# Editing an antibody Fv against a putative Gammaproteobacteria esterase

The target is a putative esterase from Gammaproteobacteria: MDQRLEQVIAHPLHQHLGIETIESESGKARLSIVVGDNVINPAGVFHGGVLYLLCDVCAYAGLLSQLGAHTEAVTHDIHVSVMRGARAGEVVVFESNPVRVGRRIAFIDVSARVDERLIASARVTKTLLDA

The starting antibody Fv, numbered sequentially along each chain: VH: EVQLQQSGPELVKPGASVKMSCKASGYISDNGDMHWVKQKPGQGLEWIGYINTDNLFLKYNEKFKGKATLTSDKSSSTAYMELSSLTSEDSAVYYCARGHTMKYWGQGTLVTVSA VL: DIVMTQSPATLSVTPGDRVSLSCRASQSIRIRLHWYRQKSHESPRLLIKYTSTLLSGIPSRFSGSGSGSDFTLSINSVEPEDVGVYYCQNGLLVPYTFGSGTKLEIK

Predicted structure:
Amino acid sequence: MDQRLEQVIAHPLHQHLGIETIESESGKARLSIVVGDNVINPAGVFHGGVLYLLCDVCAYAGLLSQLGAHTEAVTHDIHVSVMRGARAGEVVVFESNPVRVGRRIAFIDVSARVDERLIASARVTKTLLDA
Amino acid sequence: EVQLQQSGPELVKPGASVKMSCKASGYISDNGDMHWVKQKPGQGLEWIGYINTDNLFLKYNEKFKGKATLTSDKSSSTAYMELSSLTSEDSAVYYCARGHTMKYWGQGTLVTVSA
Amino acid sequence: DIVMTQSPATLSVTPGDRVSLSCRASQSIRIRLHWYRQKSHESPRLLIKYTSTLLSGIPSRFSGSGSGSDFTLSINSVEPEDVGVYYCQNGLLVPYTFGSGTKLEIK
């Protein structure tokens, strides 16, 4: 396992949000969280901001399996289309797939689902920096 | 409402290989994970691995690396598992199961390895 | 690998009995535990996902509880159609191992 991926899993914010494991391979990643009281908005549904954050985390986790050890990635932009909500107690599964990983920019698609229900779709663009 | 149809039973000799199929039909709205599970006669269930049929994300139980090879054909909605270097220990029913939580199951493919 | 230990191996009951099936994981799997039933000569069927969430079409007499490493499937009034082998499954870490099964049968 890439040490940077271990750091993503162990990061206090990600632990607080409910990340326990991240599967990462071939530019792709999968993670899931339970929608607990710590991640709902005032309306009692899965917080949109947490959803956006986890799309970014999932995209980065997948990209790590294709990055050289001395290449850093920073988010250039994130576009998220939220189609449905998720409620307390539901498990949201995030999956990232590389669209294109160039020398300086990576484009990654992320989906978020509860079972068969697609709740969000995102495009994440990462700027790649040599250290 | 996903239906999974697996290929028919196989009688094969030790040392050979066998490739079985699992075709998905009906309304497919899940994430596309296709799992494979082994069950020897009168025994429990053993998870082999999964392939995501949309993006080809792949995970194996380490015990089955080198034994099982999972592939998928997007155009036909069919997943495949090939078992190589067969021995009598490979005689079992093999199930495909679809979904992140393995909600939909095929009917199983009986593989019999006989000298 | 996470080892899933089920007990008892066989449970013989009378219709109407309340029964509980135990499943223990060798390390914490939080709530990511799934239960299946396999009837004779049939494919397994998912009954309960994420410890306590019943699948559509599963009778309400079935329930699941637990967390961490200790889990229970309960049937509050067993019916003859409930016979079969019940398996728990680790849903947290690859390999997604199954327990050895509990066979439920009618006396």

Every structure and every effect on binding here is predicted by computation, not measured.

## Round 1: H:His100Tyr

In CDR-H3, H:His100 rests against the target's Val93 (H: and L: mark the antibody's heavy and light chains; target residues have no prefix). Tyrosine here is expected to enhance affinity, and the variant becomes the incumbent, the design that later edits build on.

H:Tyr100 keeps Val93, adds packing against Arg30, Glu95 and Asp115, and hydrogen bonds to Glu95. The larger ring and its hydroxyl probably suit this mix of nonpolar and charged surface.

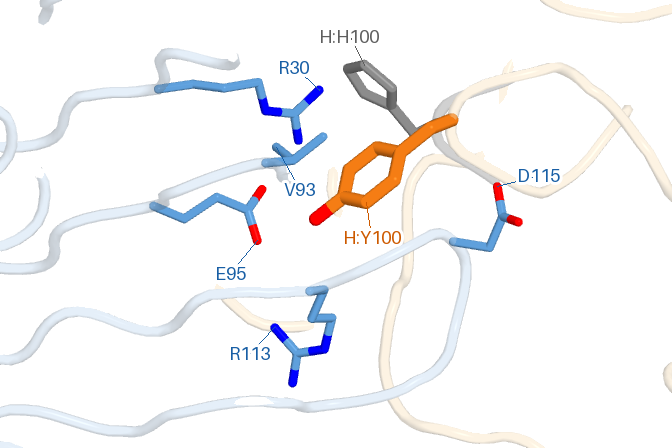
H:His100Tyr near Arg30, Val93, Glu95 and Asp115, with the old side chain gray, the new one orange and target residues blue. In every panel, a dashed line is a polar contact in that particular model; the text follows the consensus of the predictions, so the two can differ.

## Round 2: L:Leu93Phe

L:Leu93, in CDR-L3, lies against Thr21 in a target loop. With phenylalanine, predicted affinity is essentially unchanged, so the incumbent stays. The ring covers the same threonine and finds no new partner.

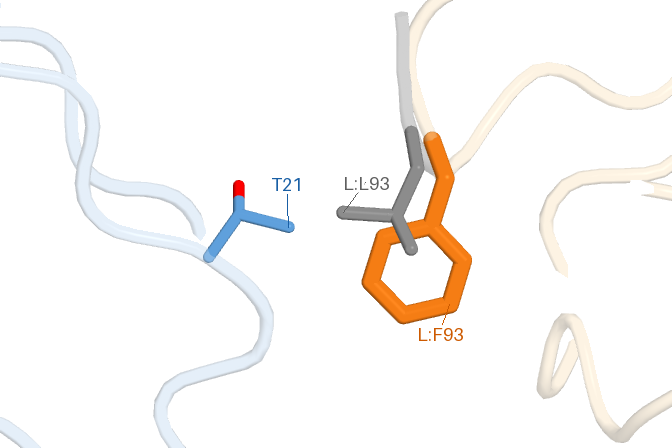
L:Leu93Phe beside Thr21.

## Round 3: L:Tyr96His

L:Tyr96 of CDR-L3 hydrogen bonds to Glu23 in the starting model but has no stable target contact in the incumbent. Histidine ranks about level and is not kept. It also stays clear of the target, so there may be little at stake in the swap.

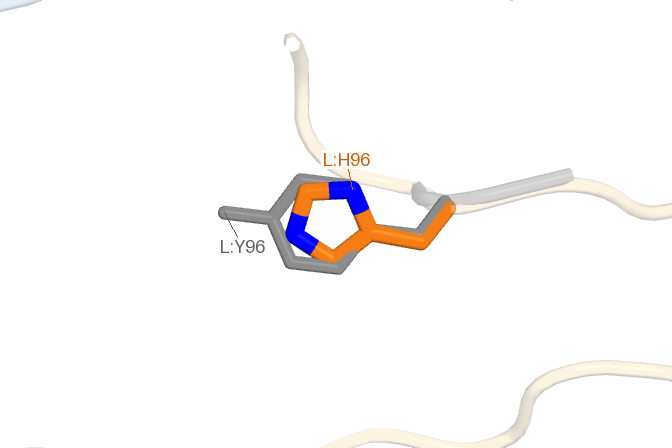
L:Tyr96His, with no target residue close enough to draw.

## Round 4: H:Leu56Ile, L:Arg32Gly and L:Leu93Met

H:Leu56 in CDR-H2 grazes Lys28, and L:Leu93 sits on Thr21. In CDR-L1, L:Arg32 forms a salt bridge with Glu20 and a hydrogen bond with Ser32. Together the edits bring a large predicted loss and are dropped.

Neither the isoleucine nor the glycine holds a target contact, the methionine only brushes Thr21, and H:Asn55 loses its hydrogen bond to Asn97. Removing the side chain at L:32 is a plausible cause, though it is not tested alone.

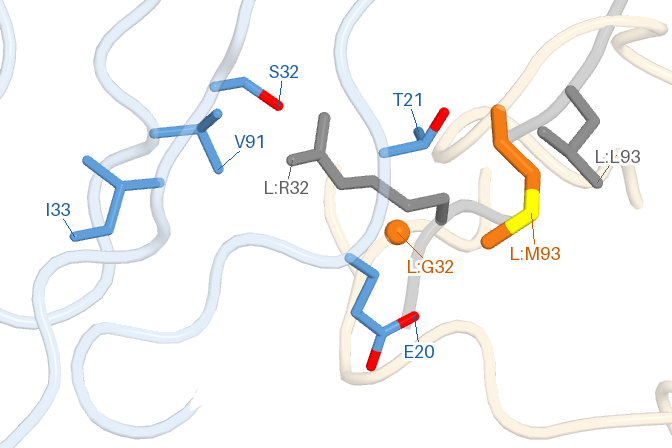
L:Arg32Gly and L:Leu93Met near Glu20, Thr21 and Ser32.

## Round 5: H:Tyr100Ala, H:Thr101Asn and L:Arg30His

H:Tyr100 spans Arg30, Val93, Glu95 and Asp115, while its neighbor H:Thr101 has no lasting contact. L:Arg30, in CDR-L1, leans on Glu20. The calculation strongly disfavors this set, and the incumbent stands.

The variant cannot be placed on the target with confidence, so its contacts are unknown. Given round 1, losing the tyrosine ring is the leading suspect, but the other edits may contribute.

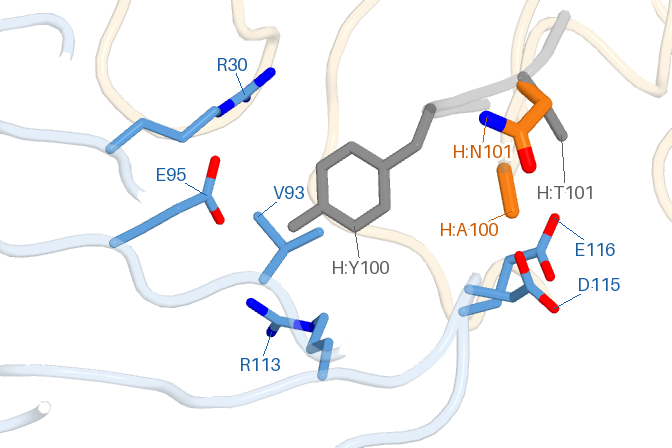
H:Tyr100Ala and H:Thr101Asn near Arg30, Val93 and Glu95, with the variant overlaid on the earlier design's pose.

## Round 6: L:Arg30Gly

This edit removes the L:Arg30 side chain that lies against Glu20. Predicted affinity increases, and the glycine is carried forward.

L:Gly30 hardly reaches Glu20. Elsewhere, L:Arg32 regains a hydrogen bond to the Ser32 backbone and H:Lys103 a salt bridge to Glu116, while H:Tyr50 loses its hold on the target's Arg30. These mixed changes do not clearly explain the gain. Glycine may let CDR-L1 settle more comfortably.

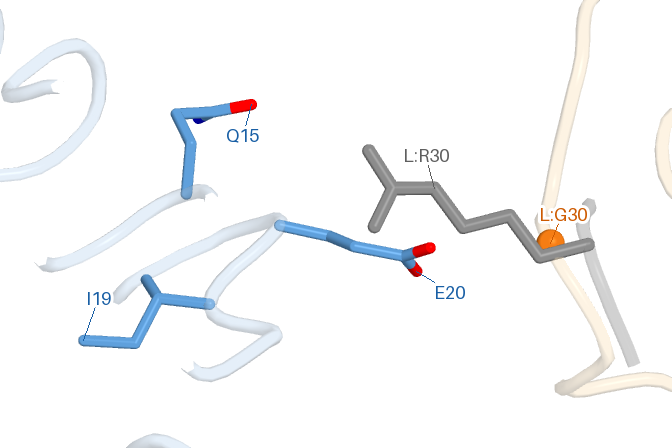
L:Arg30Gly near Gln15, Ile19 and Glu20.

## Round 7: H:Asn31Arg

H:Asn31 of CDR-H1 hydrogen bonds to Glu95 on a target strand. Arginine yields neither a predicted gain nor a loss, and the asparagine stays.

H:Arg31 packs against Arg113, bringing positive charges together, while H:Asn52 picks up a hydrogen bond to Glu95. The added contacts and the repulsion may roughly cancel.

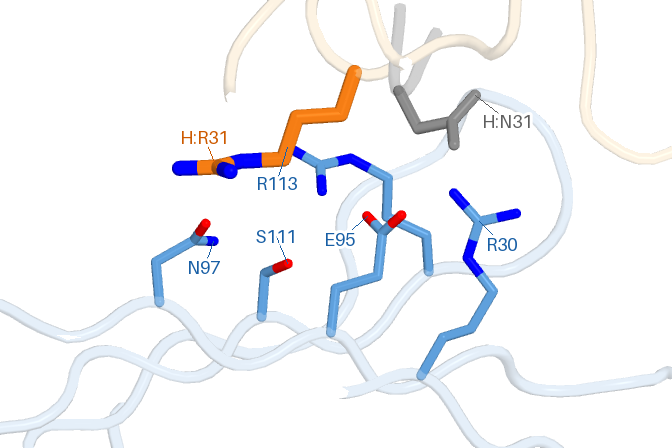
H:Asn31Arg near Glu95, Asn97 and Arg113.

## Round 8: H:Asp33Gly, H:Tyr100Glu and L:Arg32Ser

H:Asp33 in CDR-H1 forms a salt bridge with the target's Arg30. H:Tyr100 covers the patch around Val93 and Glu95, and L:Arg32 engages Glu20 and Ser32. The combination ranks far lower and is discarded.

No reliable pose emerges. The edits remove a charge pair, shorten a well-connected side chain and would put a negative charge near Glu95. Any of these could be responsible.

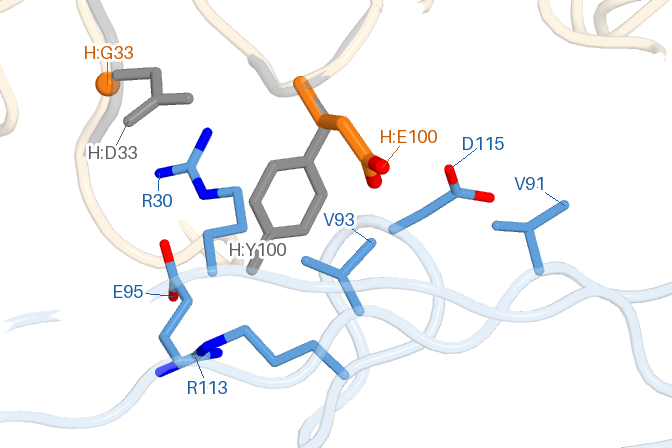
H:Tyr100Glu and H:Asp33Gly near Arg30, Val93 and Glu95, with the variant overlaid on the earlier design's pose.

## Round 9: H:Phe57Leu, L:Ile29Met and L:Tyr96Gly

H:Phe57 in CDR-H2 lies across Glu25 and Lys28, and L:Ile29 in CDR-L1 skims Glu20. In this incumbent, L:Tyr96 again hydrogen bonds to Glu23. The trio is expected to reduce affinity and is not adopted.

The leucine only grazes Glu23 and Glu25, the methionine remains marginal, and the glycine loses Glu23. A flat ring at H:57 may cover these long side chains better than leucine does, although emptying L:96 could also matter.

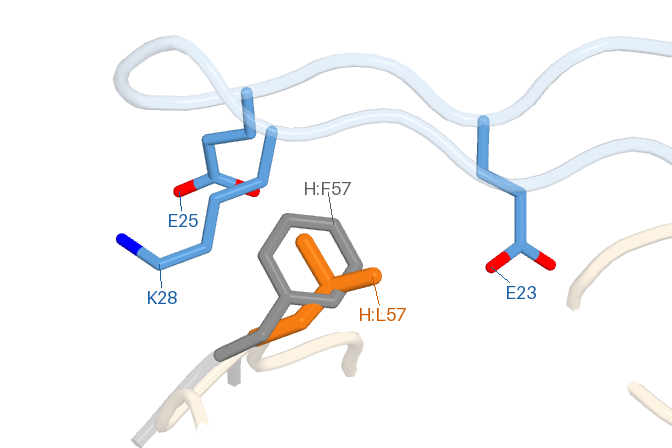
H:Phe57Leu beside Glu23, Glu25 and Lys28.

## Round 10: H:Ser29Leu

H:Ser29, in CDR-H1, is linked to Arg113 by a backbone hydrogen bond. Leucine leaves predicted affinity about where it was, and the incumbent is retained.

H:Leu29 now packs against Glu116, but H:Lys103 and H:Tyr104 lose their polar contacts with that glutamate. It looks like an even trade.

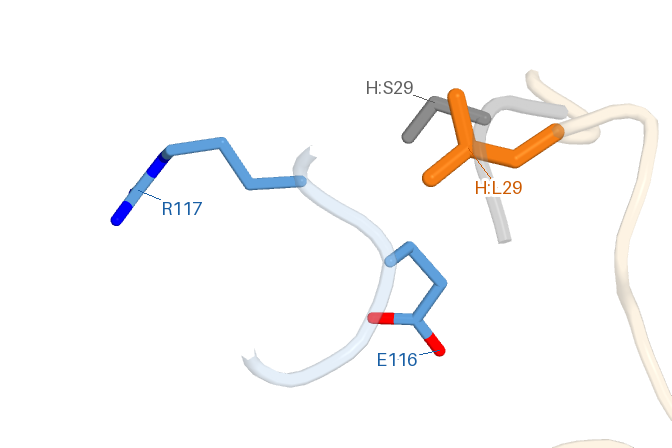
H:Ser29Leu near Glu116 and Arg117.

## Round 11: L:Leu93Phe

The edit from round 2 returns, now alongside L:Gly30, with L:Leu93 still resting on Thr21. This time it is favored by the calculation and joins the incumbent.

The ring again contacts only Thr21. Across the interface, H:Tyr50 regains the target's Arg30 and both H:Phe57 and H:Lys59 close on Glu23, though H:Lys103 lets go of Glu116. The benefit may come from a small adjustment of the whole fit, so a neutral edit can merit another try once its surroundings change.

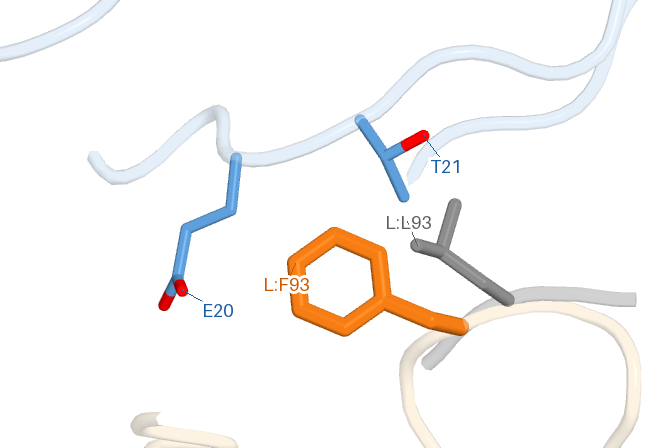
L:Leu93Phe near Glu20 and Thr21.

## Round 12: L:Ile31Ser

L:Ile31 of CDR-L1 makes a hydrophobic contact with Val34. Predicted affinity decreases with serine, so isoleucine remains. The small polar side chain scarcely reaches Val34, which suggests that this spot needs nonpolar bulk.

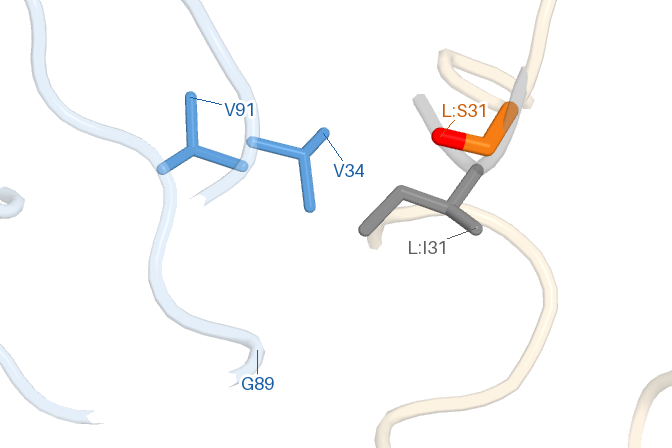
L:Ile31Ser near Val34, Gly89 and Val91.

## Round 13: H:Lys103Gly, H:Tyr104Val and L:Val94Arg

In CDR-H3, H:Lys103 currently has no stable partner and H:Tyr104 just brushes Glu116. L:Val94, in CDR-L3, lightly touches Glu23. The result is a predicted loss, and none of the edits is kept.

Neither new heavy-chain residue holds a target contact. L:Arg94 forms a salt bridge with Glu23 but also approaches the target's Arg30. Repulsion may offset the new pairing, or the heavy-chain edits may unsettle CDR-H3.

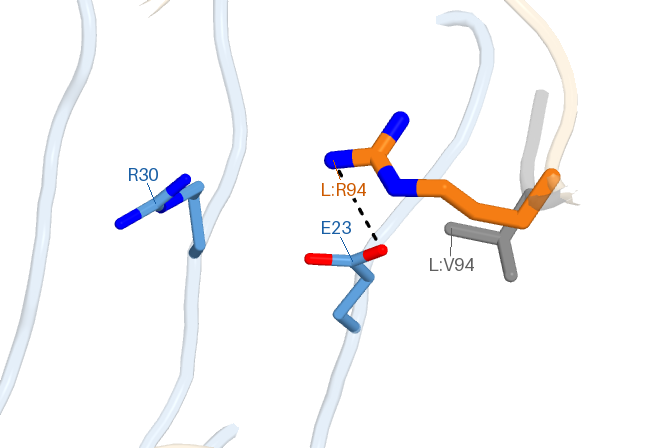
L:Val94Arg near Glu23 and Arg30.

## Round 14: H:Gly32Ala, L:Arg32Tyr and L:Tyr96His

H:Gly32 in CDR-H1 has no steady contact. L:Arg32 pairs with Glu20 and hydrogen bonds to Ser32, and L:Tyr96 hydrogen bonds to Glu23. This variant ranks higher and takes over as the incumbent, with all three edits.

L:Tyr32 gives up the arginine's polar bonds to lie across Ser32, Val34 and Val91. H:Ala32 grazes Glu116, L:His96 loses Glu23, and H:Tyr100 gains a backbone hydrogen bond to Glu116. Covering the valines with a ring is an appealing explanation, but the credit belongs to the set.

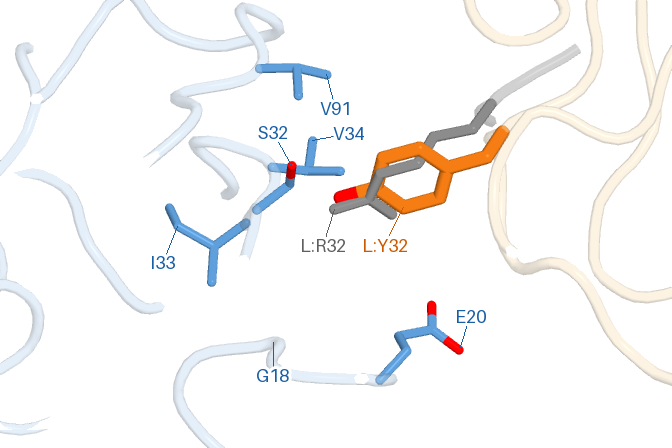
L:Arg32Tyr near Glu20, Ser32, Val34 and Val91.

## Round 15: H:Asp33Glu

H:Asp33 pairs with the target's Arg30 while sitting close to the similarly charged Glu95. Lengthening it by one carbon is expected to reduce affinity sharply, and the aspartate stays.

The salt bridge survives, but the pose shifts. Hydrogen bonds from H:Asn31 to Glu95, H:Asn55 to Asn97 and H:Tyr100 to Glu116 disappear. The longer side chain probably keeps its partner only by displacing the antibody, so reach matters as well as charge.

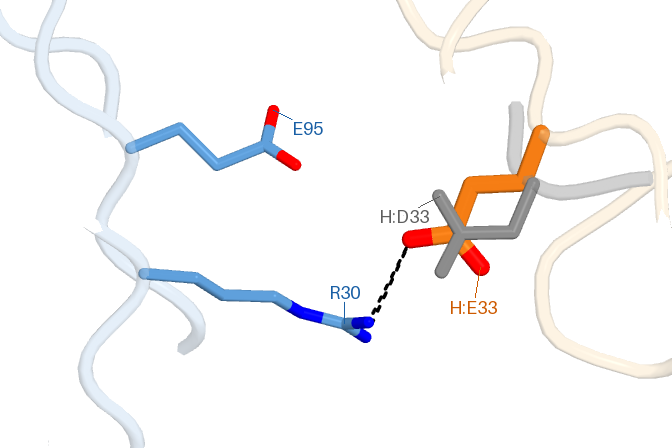
H:Asp33Glu near Arg30 and Glu95.

## Round 16: L:Tyr32Phe

This edit takes the hydroxyl off L:Tyr32, which covers Ser32, Val34 and Val91. The calculation disfavors it, and tyrosine is retained.

Phenylalanine keeps that packing and adds Glu20, while H:Lys59 loses its salt bridge to Glu23. The tyrosine shows no hydrogen bond to the target, so the local contacts leave the loss unexplained. A polar tip may simply suit the edge of this patch.

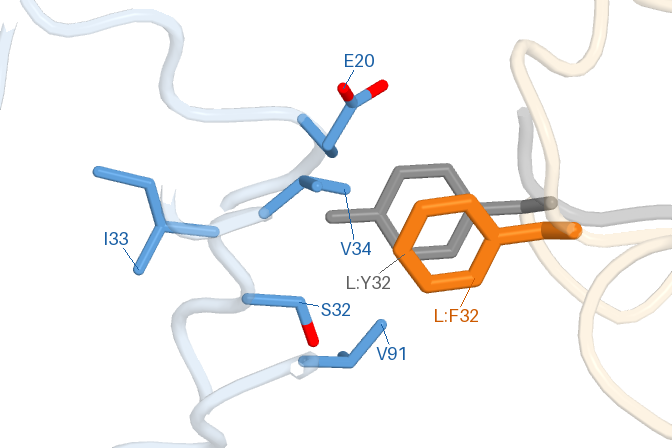
L:Tyr32Phe near Glu20, Ser32, Val34 and Val91.

## Round 17: H:Phe57Trp

H:Phe57 now stretches over the target's Glu23, Glu25, Lys28 and Arg30. Tryptophan makes no appreciable difference to predicted affinity, and the incumbent holds.

The larger ring also reaches Ala29, but H:Asn55 loses its backbone hydrogen bond to Lys28 and H:Lys59 packs less against Glu23. Phenylalanine seems to supply enough ring already.

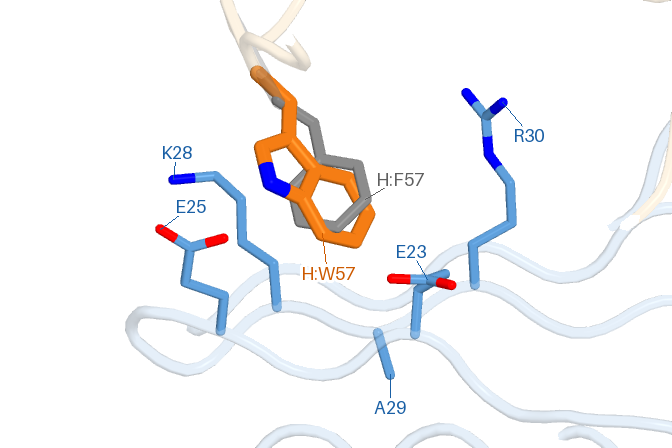
H:Phe57Trp across Glu23, Glu25, Lys28, Ala29 and Arg30.

## The resulting design

The best design is the one from round 14: VH: EVQLQQSGPELVKPGASVKMSCKASGYISDNADMHWVKQKPGQGLEWIGYINTDNLFLKYNEKFKGKATLTSDKSSSTAYMELSSLTSEDSAVYYCARGYTMKYWGQGTLVTVSA VL: DIVMTQSPATLSVTPGDRVSLSCRASQSIGIYLHWYRQKSHESPRLLIKYTSTLLSGIPSRFSGSGSGSDFTLSINSVEPEDVGVYYCQNGLFVPHTFGSGTKLEIK

It carries H:Gly32Ala, H:His100Tyr, L:Arg30Gly, L:Arg32Tyr, L:Leu93Phe and L:Tyr96His. Its predicted affinity is far higher than that of the starting Fv, and its interface is modelled with confidence.

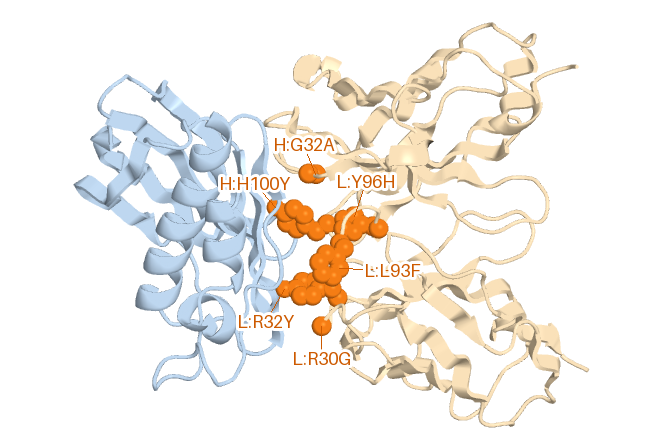
The final complex, with the target pale blue, the binder pale orange and side chains that differ from the start as orange spheres.

## What this target wants from a binder

The predictions favor aromatic rings laid across the target's strands. Tyrosine at H:100 covers Val93 and hydrogen bonds to Glu95. Tyrosine at L:32 does better than phenylalanine over Ser32, Val34 and Val91, supported by nonpolar L:Ile31 on Val34 and L:Tyr50 on Val91. At H:57, phenylalanine and tryptophan serve about equally over Glu23, Glu25 and Lys28. By the Glu20–Thr21 loop, the calculation prefers glycine to arginine at L:30 and, with that in place, phenylalanine to leucine at L:93.

Among the polar contacts, the clearest predicted need is a short acidic side chain at H:33, facing the target's Arg30. The final model also has H:Asn31 on Glu95, H:Asn55 on Lys28 and Asn97, H:Lys59 on Glu23 and Glu25, and L:Lys49 on Asp115, although the last three positions were never edited.

The predictions argue against lengthening H:Asp33 or putting a small polar residue at L:31. Every set of edits that strips the large side chain from H:100 or L:32 also ranks far lower. Finally, the target's acidic residues are no reason to add arginines freely: its own Arg30 and Arg113 lie among them, and neither variant that introduces an arginine brings a predicted gain.